Mutating a minibinder against a two-component system response regulator

The target was a two-component system response regulator from the DPANN group, possibly a single domain of it.

Target sequence: MHSKIMIVDDEEDTVGLIKTLLKKEGYDVVTASSASECLKRLKEDGIDLILLDILMPEMSGRDLCIKLRKSREPYRGKIIYLSVIELLEYRKKYGKEELQKLNISDYITKPFDNRDLIRRVNAILA

Starting binder sequence: SRKLSPREAKEQRRRFLREWRRLSRKYNPALRGLRRAERKKGAARSRRERRRYARQVDEILDELNALGFEMRELAAQQ

Co-folded model of the target and the binder:
């Protein structure tokens, strides 16, 4: 059984790159272009890791993450934020402890080094 | 240097934005090209055609690897 990763991001070109990279590593990959699509797919699929963009229209990835962790049936898998927002900027706005409170396993800034992305995903799912 | 006057900081930001735009003009089309190549690979009607598009995907990935690294390095200098 291969780990299943969901990419939640509204930018199709970036999703295409990440999907290609993860499939080459042997992962099963599903995608969601919005928070609502993410929620639908989680009802249907067992997901080991969510790669979650923060800046999305309508519901931000941060708001989605809060919903995922605090629902009646919470998502208990791993989450990595993948965002154009630098980590220091995120911490200034939301506090140093929020990532730990939401159980975020890693924070990857876009654009990313492709090898670094894969190394970090492998480390979380090993 | 880390001790920049306001004028020097503005000039450094201008150089960063110029380089970022230059890299983005190569990176963004390569991303779109990757999507196209993956679509063609998935729709391929022969093994030869599929292998041709698979090679194209690999070539575009090499380009994206180099450009992504350069952009990450540039962003780290901010």

All structures and effects on binding below are computed predictions, plausible but not measured.

1. The first mutation, S24A, replaced a serine in binder helix 1 that had no lasting contact with the target. In terms of binding, the variant was predicted to be inferior to its parent, the starting design. It could not be placed reliably on the target, for reasons the contacts did not reveal, and S24 was kept.

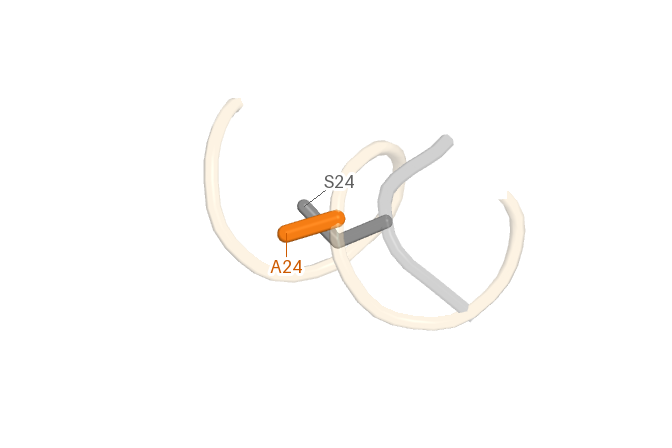
Binder mutation S24A, with the old side chain gray and the new one orange; target residues, blue in close-ups, are too distant to appear here. In every panel, a dashed line is a polar contact in that particular model; a bond that most other predictions lack is treated as absent in the text.

2. G68S added a side chain in helix 2, where glycine had grazed target F112. With this mutation in the binder, predicted affinity held about level. The serine hydrogen-bonded to the backbone of F112, but binder R72 lost its salt bridge to target E86. Gains and losses may have cancelled, and the parent was retained.

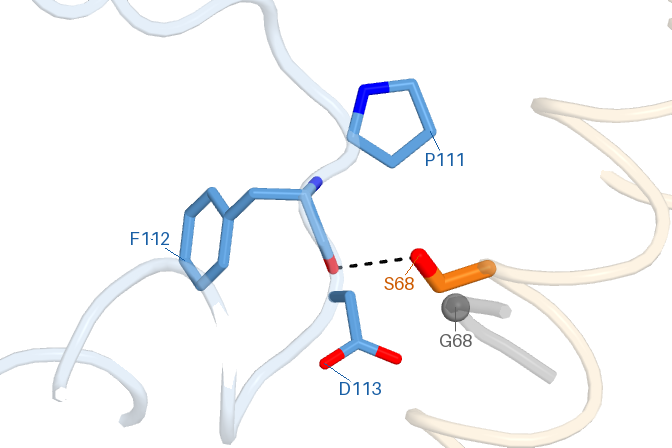
G68S beside target P111, F112 and D113.

3. L61W enlarged a helix 2 leucine that rested against target T20 and K24. Under this mutation, computed affinity moved sharply downward. No convincing complex emerged, perhaps because the rigid indole ring could not fit a space suited to leucine. L61 stayed.

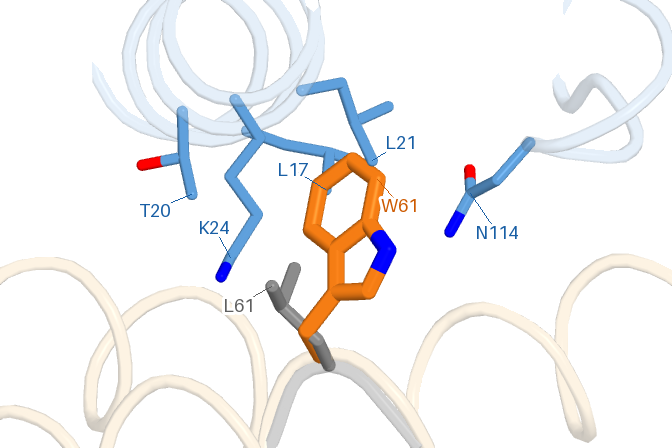
L61W laid onto the parent's pose, with target L17, T20, L21, K24 and N114.

4. Y27F removed the hydroxyl from a helix 1 tyrosine that lightly touched target L17. The predicted consequence for complex formation was a large loss. The binder's placement became uncertain, which so faint a contact did not explain, and the tyrosine was kept.

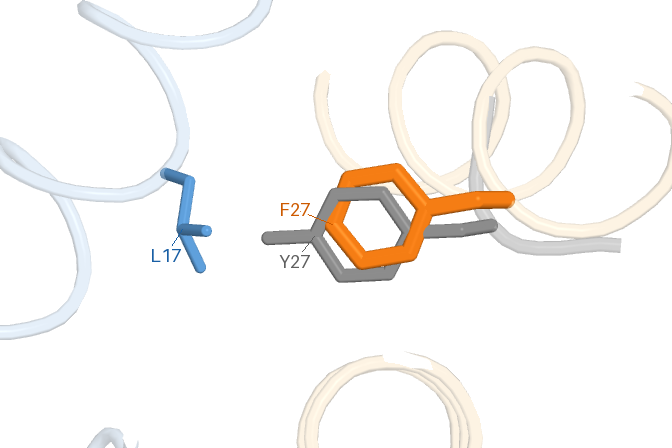
Y27F near target L17.

5. D58W replaced a helix 2 aspartate that formed a salt bridge with target K24. Following this mutation, the target was expected to be bound far more weakly than by the parent. No dependable binding arrangement was found. Loss of the charge pair, the added bulk or both may have been responsible, and D58 remained.

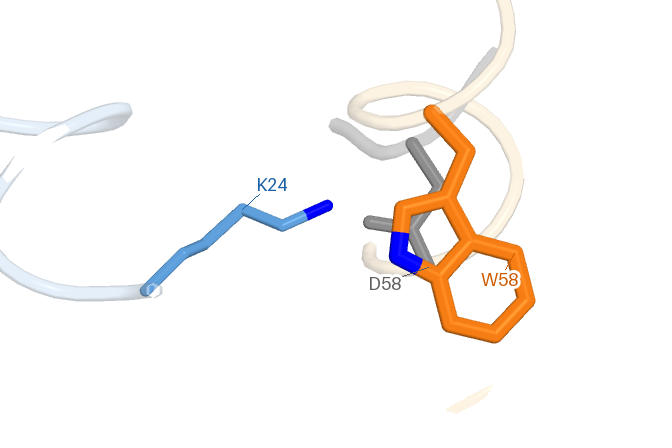
D58W with target K24.

6. A75K put a long, positive side chain in helix 2, where alanine had made no stable target contact. The variant was predicted to gain affinity and became the parent. K75 packed against target E86, formed a salt bridge with it and hydrogen-bonded to the backbones of target V84 and K110. Binder R72 meanwhile gave up E86 and bonded to the backbone of target F112. Lysine probably helped by reaching an acid and backbone oxygens that alanine could not engage.

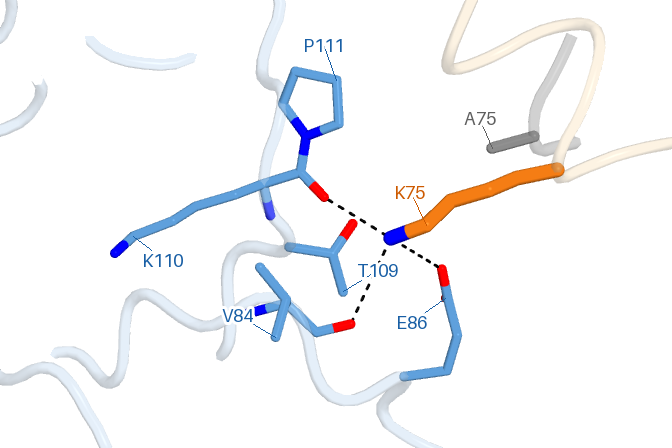
A75K among target V84, E86, T109, K110 and P111.

7. E38S shortened a helix 1 glutamate that lay against target T20 and hydrogen-bonded to it. In modelled binding, the variant was on par with the parent. Serine preserved the hydrogen bond, suggesting that neither glutamate's length nor its charge was essential. The mutation was not carried forward.

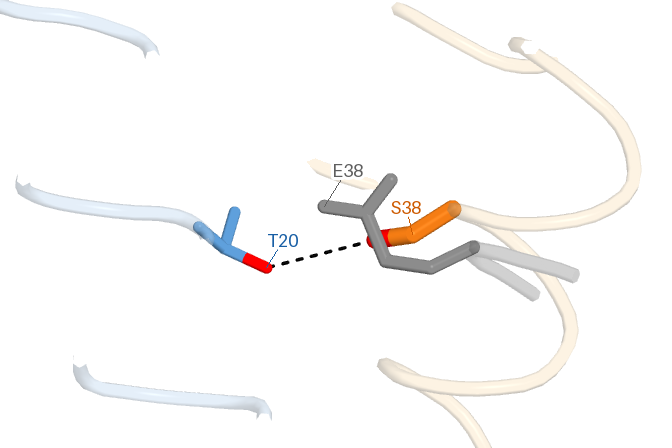
E38S beside target T20.

8. Y27L put an aliphatic side chain in place of the helix 1 tyrosine, which in the current parent leaned on target P111. When leucine was introduced, predicted affinity fell. L27 made no persistent target contact, and binder W20 and M71 also lost their packing against P111. The tyrosine may have organized this cluster, although Y27F had suggested that a ring alone was insufficient. Y27 stayed.

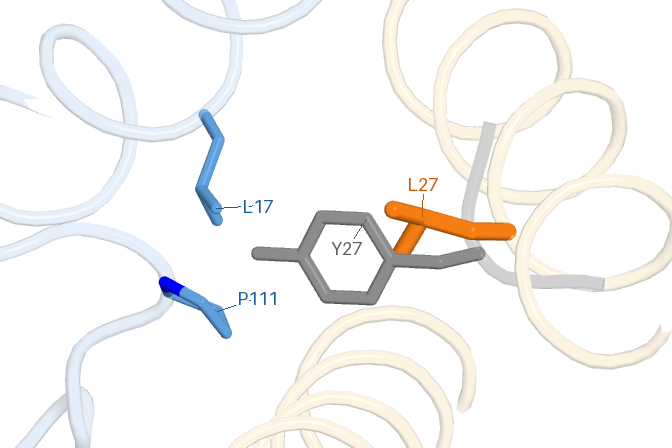
Y27L with target L17 and P111.

9. R72E reversed the charge of a helix 2 arginine that lay along target P111, F112 and D113, bonding to the F112 backbone and forming a salt bridge with D113. Under this mutation, modelled affinity declined. Glutamate still touched F112 and D113 but lacked the salt bridge and sat near target D116. Repulsion from this acidic stretch was a likely cause, and R72 was retained.

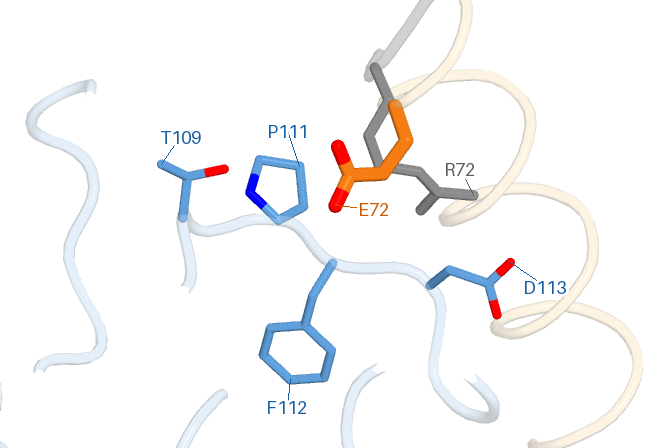
R72E beside target T109, P111, F112 and D113.

10. E38K reversed the charge of the helix 1 glutamate that contacted target T20. The computed effect on complex formation was a heavy loss. Yet lysine kept the packing and hydrogen bond with T20 and added a bond to the backbone of target G16, while binder R35 ceased packing against target D13. These contacts hardly explained the result, though another positive charge may have been unfavorable in an already basic helix. E38 remained.

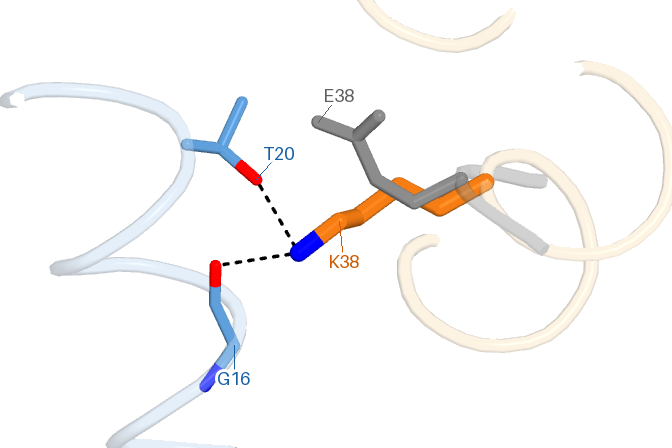
E38K near target G16 and T20.

11. R72Y exchanged the arginine lying along the target's P111–D113 loop for tyrosine. After this mutation, binding was predicted to be much poorer than the parent's. The variant had no well-defined position on the target, possibly because a neutral ring could not replace a flexible, positive partner for target D113. It was discarded.

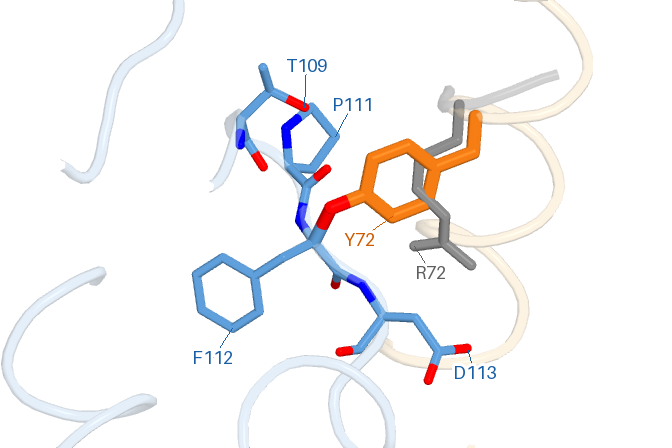
R72Y with target T109, P111, F112 and D113.

12. R72W substituted tryptophan for the same loop-contacting arginine. The variant was predicted to lose a great deal of affinity. It too yielded no reliable complex, suggesting that a larger aromatic surface was no substitute for charge and flexibility here. The parent was unchanged.

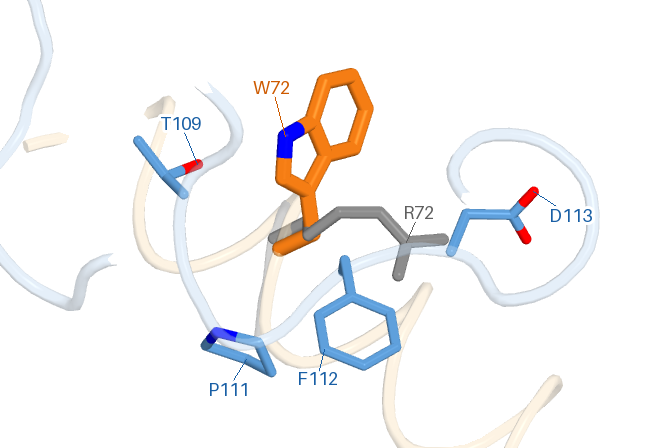
R72W alongside target T109, P111, F112 and D113.

13. K75Y replaced the helix 2 lysine that paired with target E86 and bonded to the backbones of target V84 and K110. In predicted binding, the variant was far inferior to the parent. Tyrosine still rested on E86 but made neither the salt bridge nor the backbone bonds. The value of K75 therefore seemed to lie in its charged amino group, and it was kept.

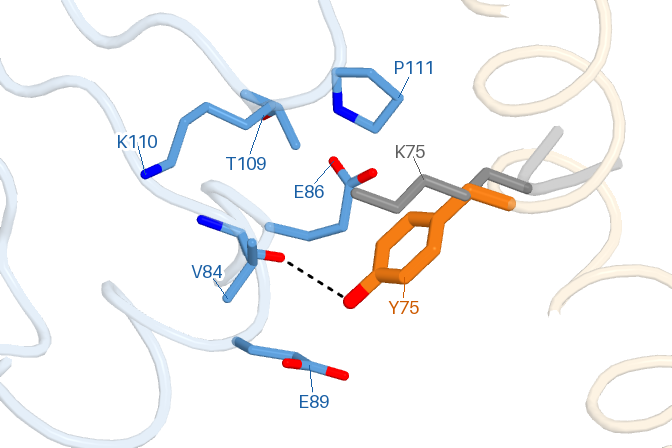
K75Y among target V84, E86, E89, T109, K110 and P111.

14. R72K exchanged the arginine paired with target D113 for another basic residue. With lysine in place, computed affinity stayed about the same. K72 gave up the arginine's loop contacts and formed a salt bridge with target D116, though close to the like charge of target R120. Together with the other variants at this position, this suggested that a flexible positive side chain mattered more than its exact partner. The parent kept R72.

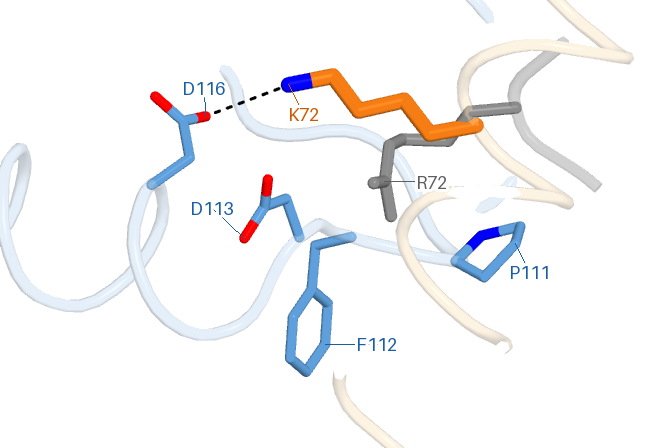
R72K beside target P111, F112, D113 and D116.

15. E70R reversed the charge of a helix 2 glutamate with no regular target contact. The predicted consequence for complex formation was essentially no difference. Arginine did not engage the target either, so added positive charge apparently offered little without a partner. The mutation was not adopted.

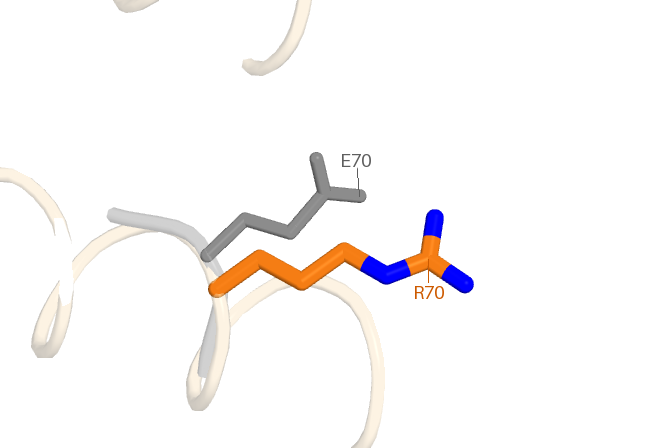
E70R, with no target residue near enough to be drawn.

16. F69S put a small polar residue in place of a helix 2 phenylalanine that had no sustained contact with the target. Following this mutation, the target was expected to be bound better, and the variant became the parent. S69 hydrogen-bonded to target D113, while binder R72 lost its salt bridge to D113 and its bond to the target F112 backbone. A hydroxyl may have suited this acidic neighborhood better than an unengaged hydrophobic ring.

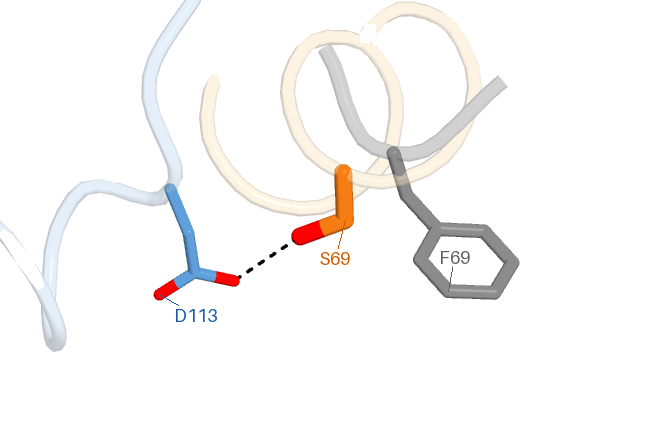
F69S near target D113.

17. G68A added a methyl group to the helix 2 glycine that brushed target F112. The variant was predicted to gain affinity and became the parent. A68 packed against target P111, and binder L61 gained packing with target L21 and a backbone hydrogen bond to target N114. Target D113 now bonded to binder N65 instead of S69. Alanine probably filled a small nonpolar gap and steadied the helix, roles less suited to the serine tried on an earlier parent.

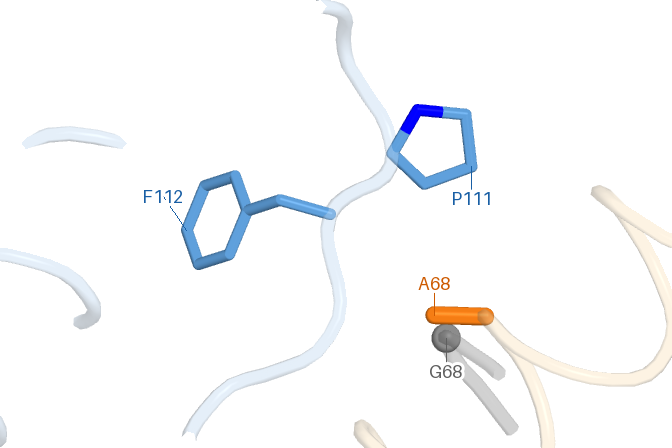
G68A beside target P111 and F112.

18. R35D reversed the charge of a helix 1 arginine that packed against target E12 and D13 and formed salt bridges with both. Under this mutation, predicted affinity dropped steeply. Aspartate made no lasting target contact, presumably being too short and repelled by the two acids. R35 was retained.

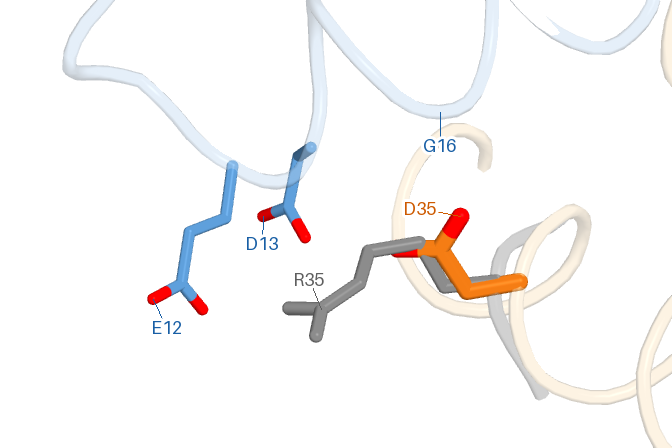
R35D with target E12, D13 and G16.

The best design overall carried G68A, F69S and A75K. It was predicted to bind far better than the starting design, with a confidently modelled interface.

Final binder sequence: SRKLSPREAKEQRRRFLREWRRLSRKYNPALRGLRRAERKKGAARSRRERRRYARQVDEILDELNALASEMRELKAQQ

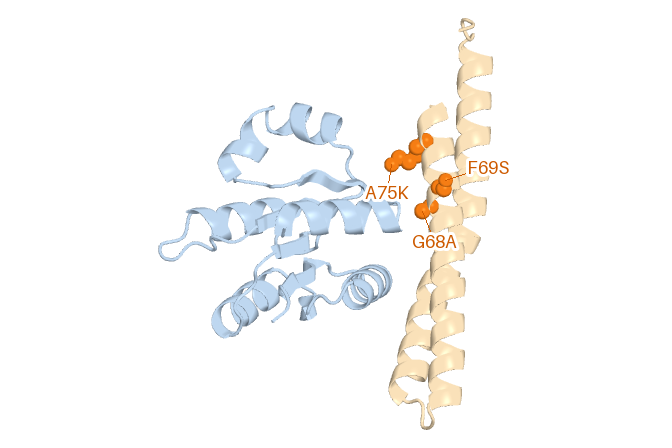
The whole final complex, with the target pale blue, the binder pale orange and side chains that differ from the start as orange spheres.

For this target, the predictions favored long, positive binder side chains facing acids: R35 at target E12 and D13, K75 at target E86, and arginine or lysine at position 72 near target D113 or D116. They also favored modestly sized hydrophobic groups, with binder L61 against target T20, L21 and K24, and binder A68 against target P111. Serine was preferred to phenylalanine at binder position 69, although its hydrogen bond did not persist. Binder D58 supplied an acid for target K24, and either glutamate or serine at position 38 could hydrogen-bond to target T20. The modelled interface also included binder L31 and L34 on target L17, binder M71 on target P111, and binder N65 on target D113 and N114, none of which was tested by mutation.

The predictions disfavored acids at binder positions 35 and 72, lysine at 38, and the large aromatic residues tried at 58, 61, 72 and 75. They also favored leaving binder S24 and Y27 in place, even though neither was a steady contact in the final complex.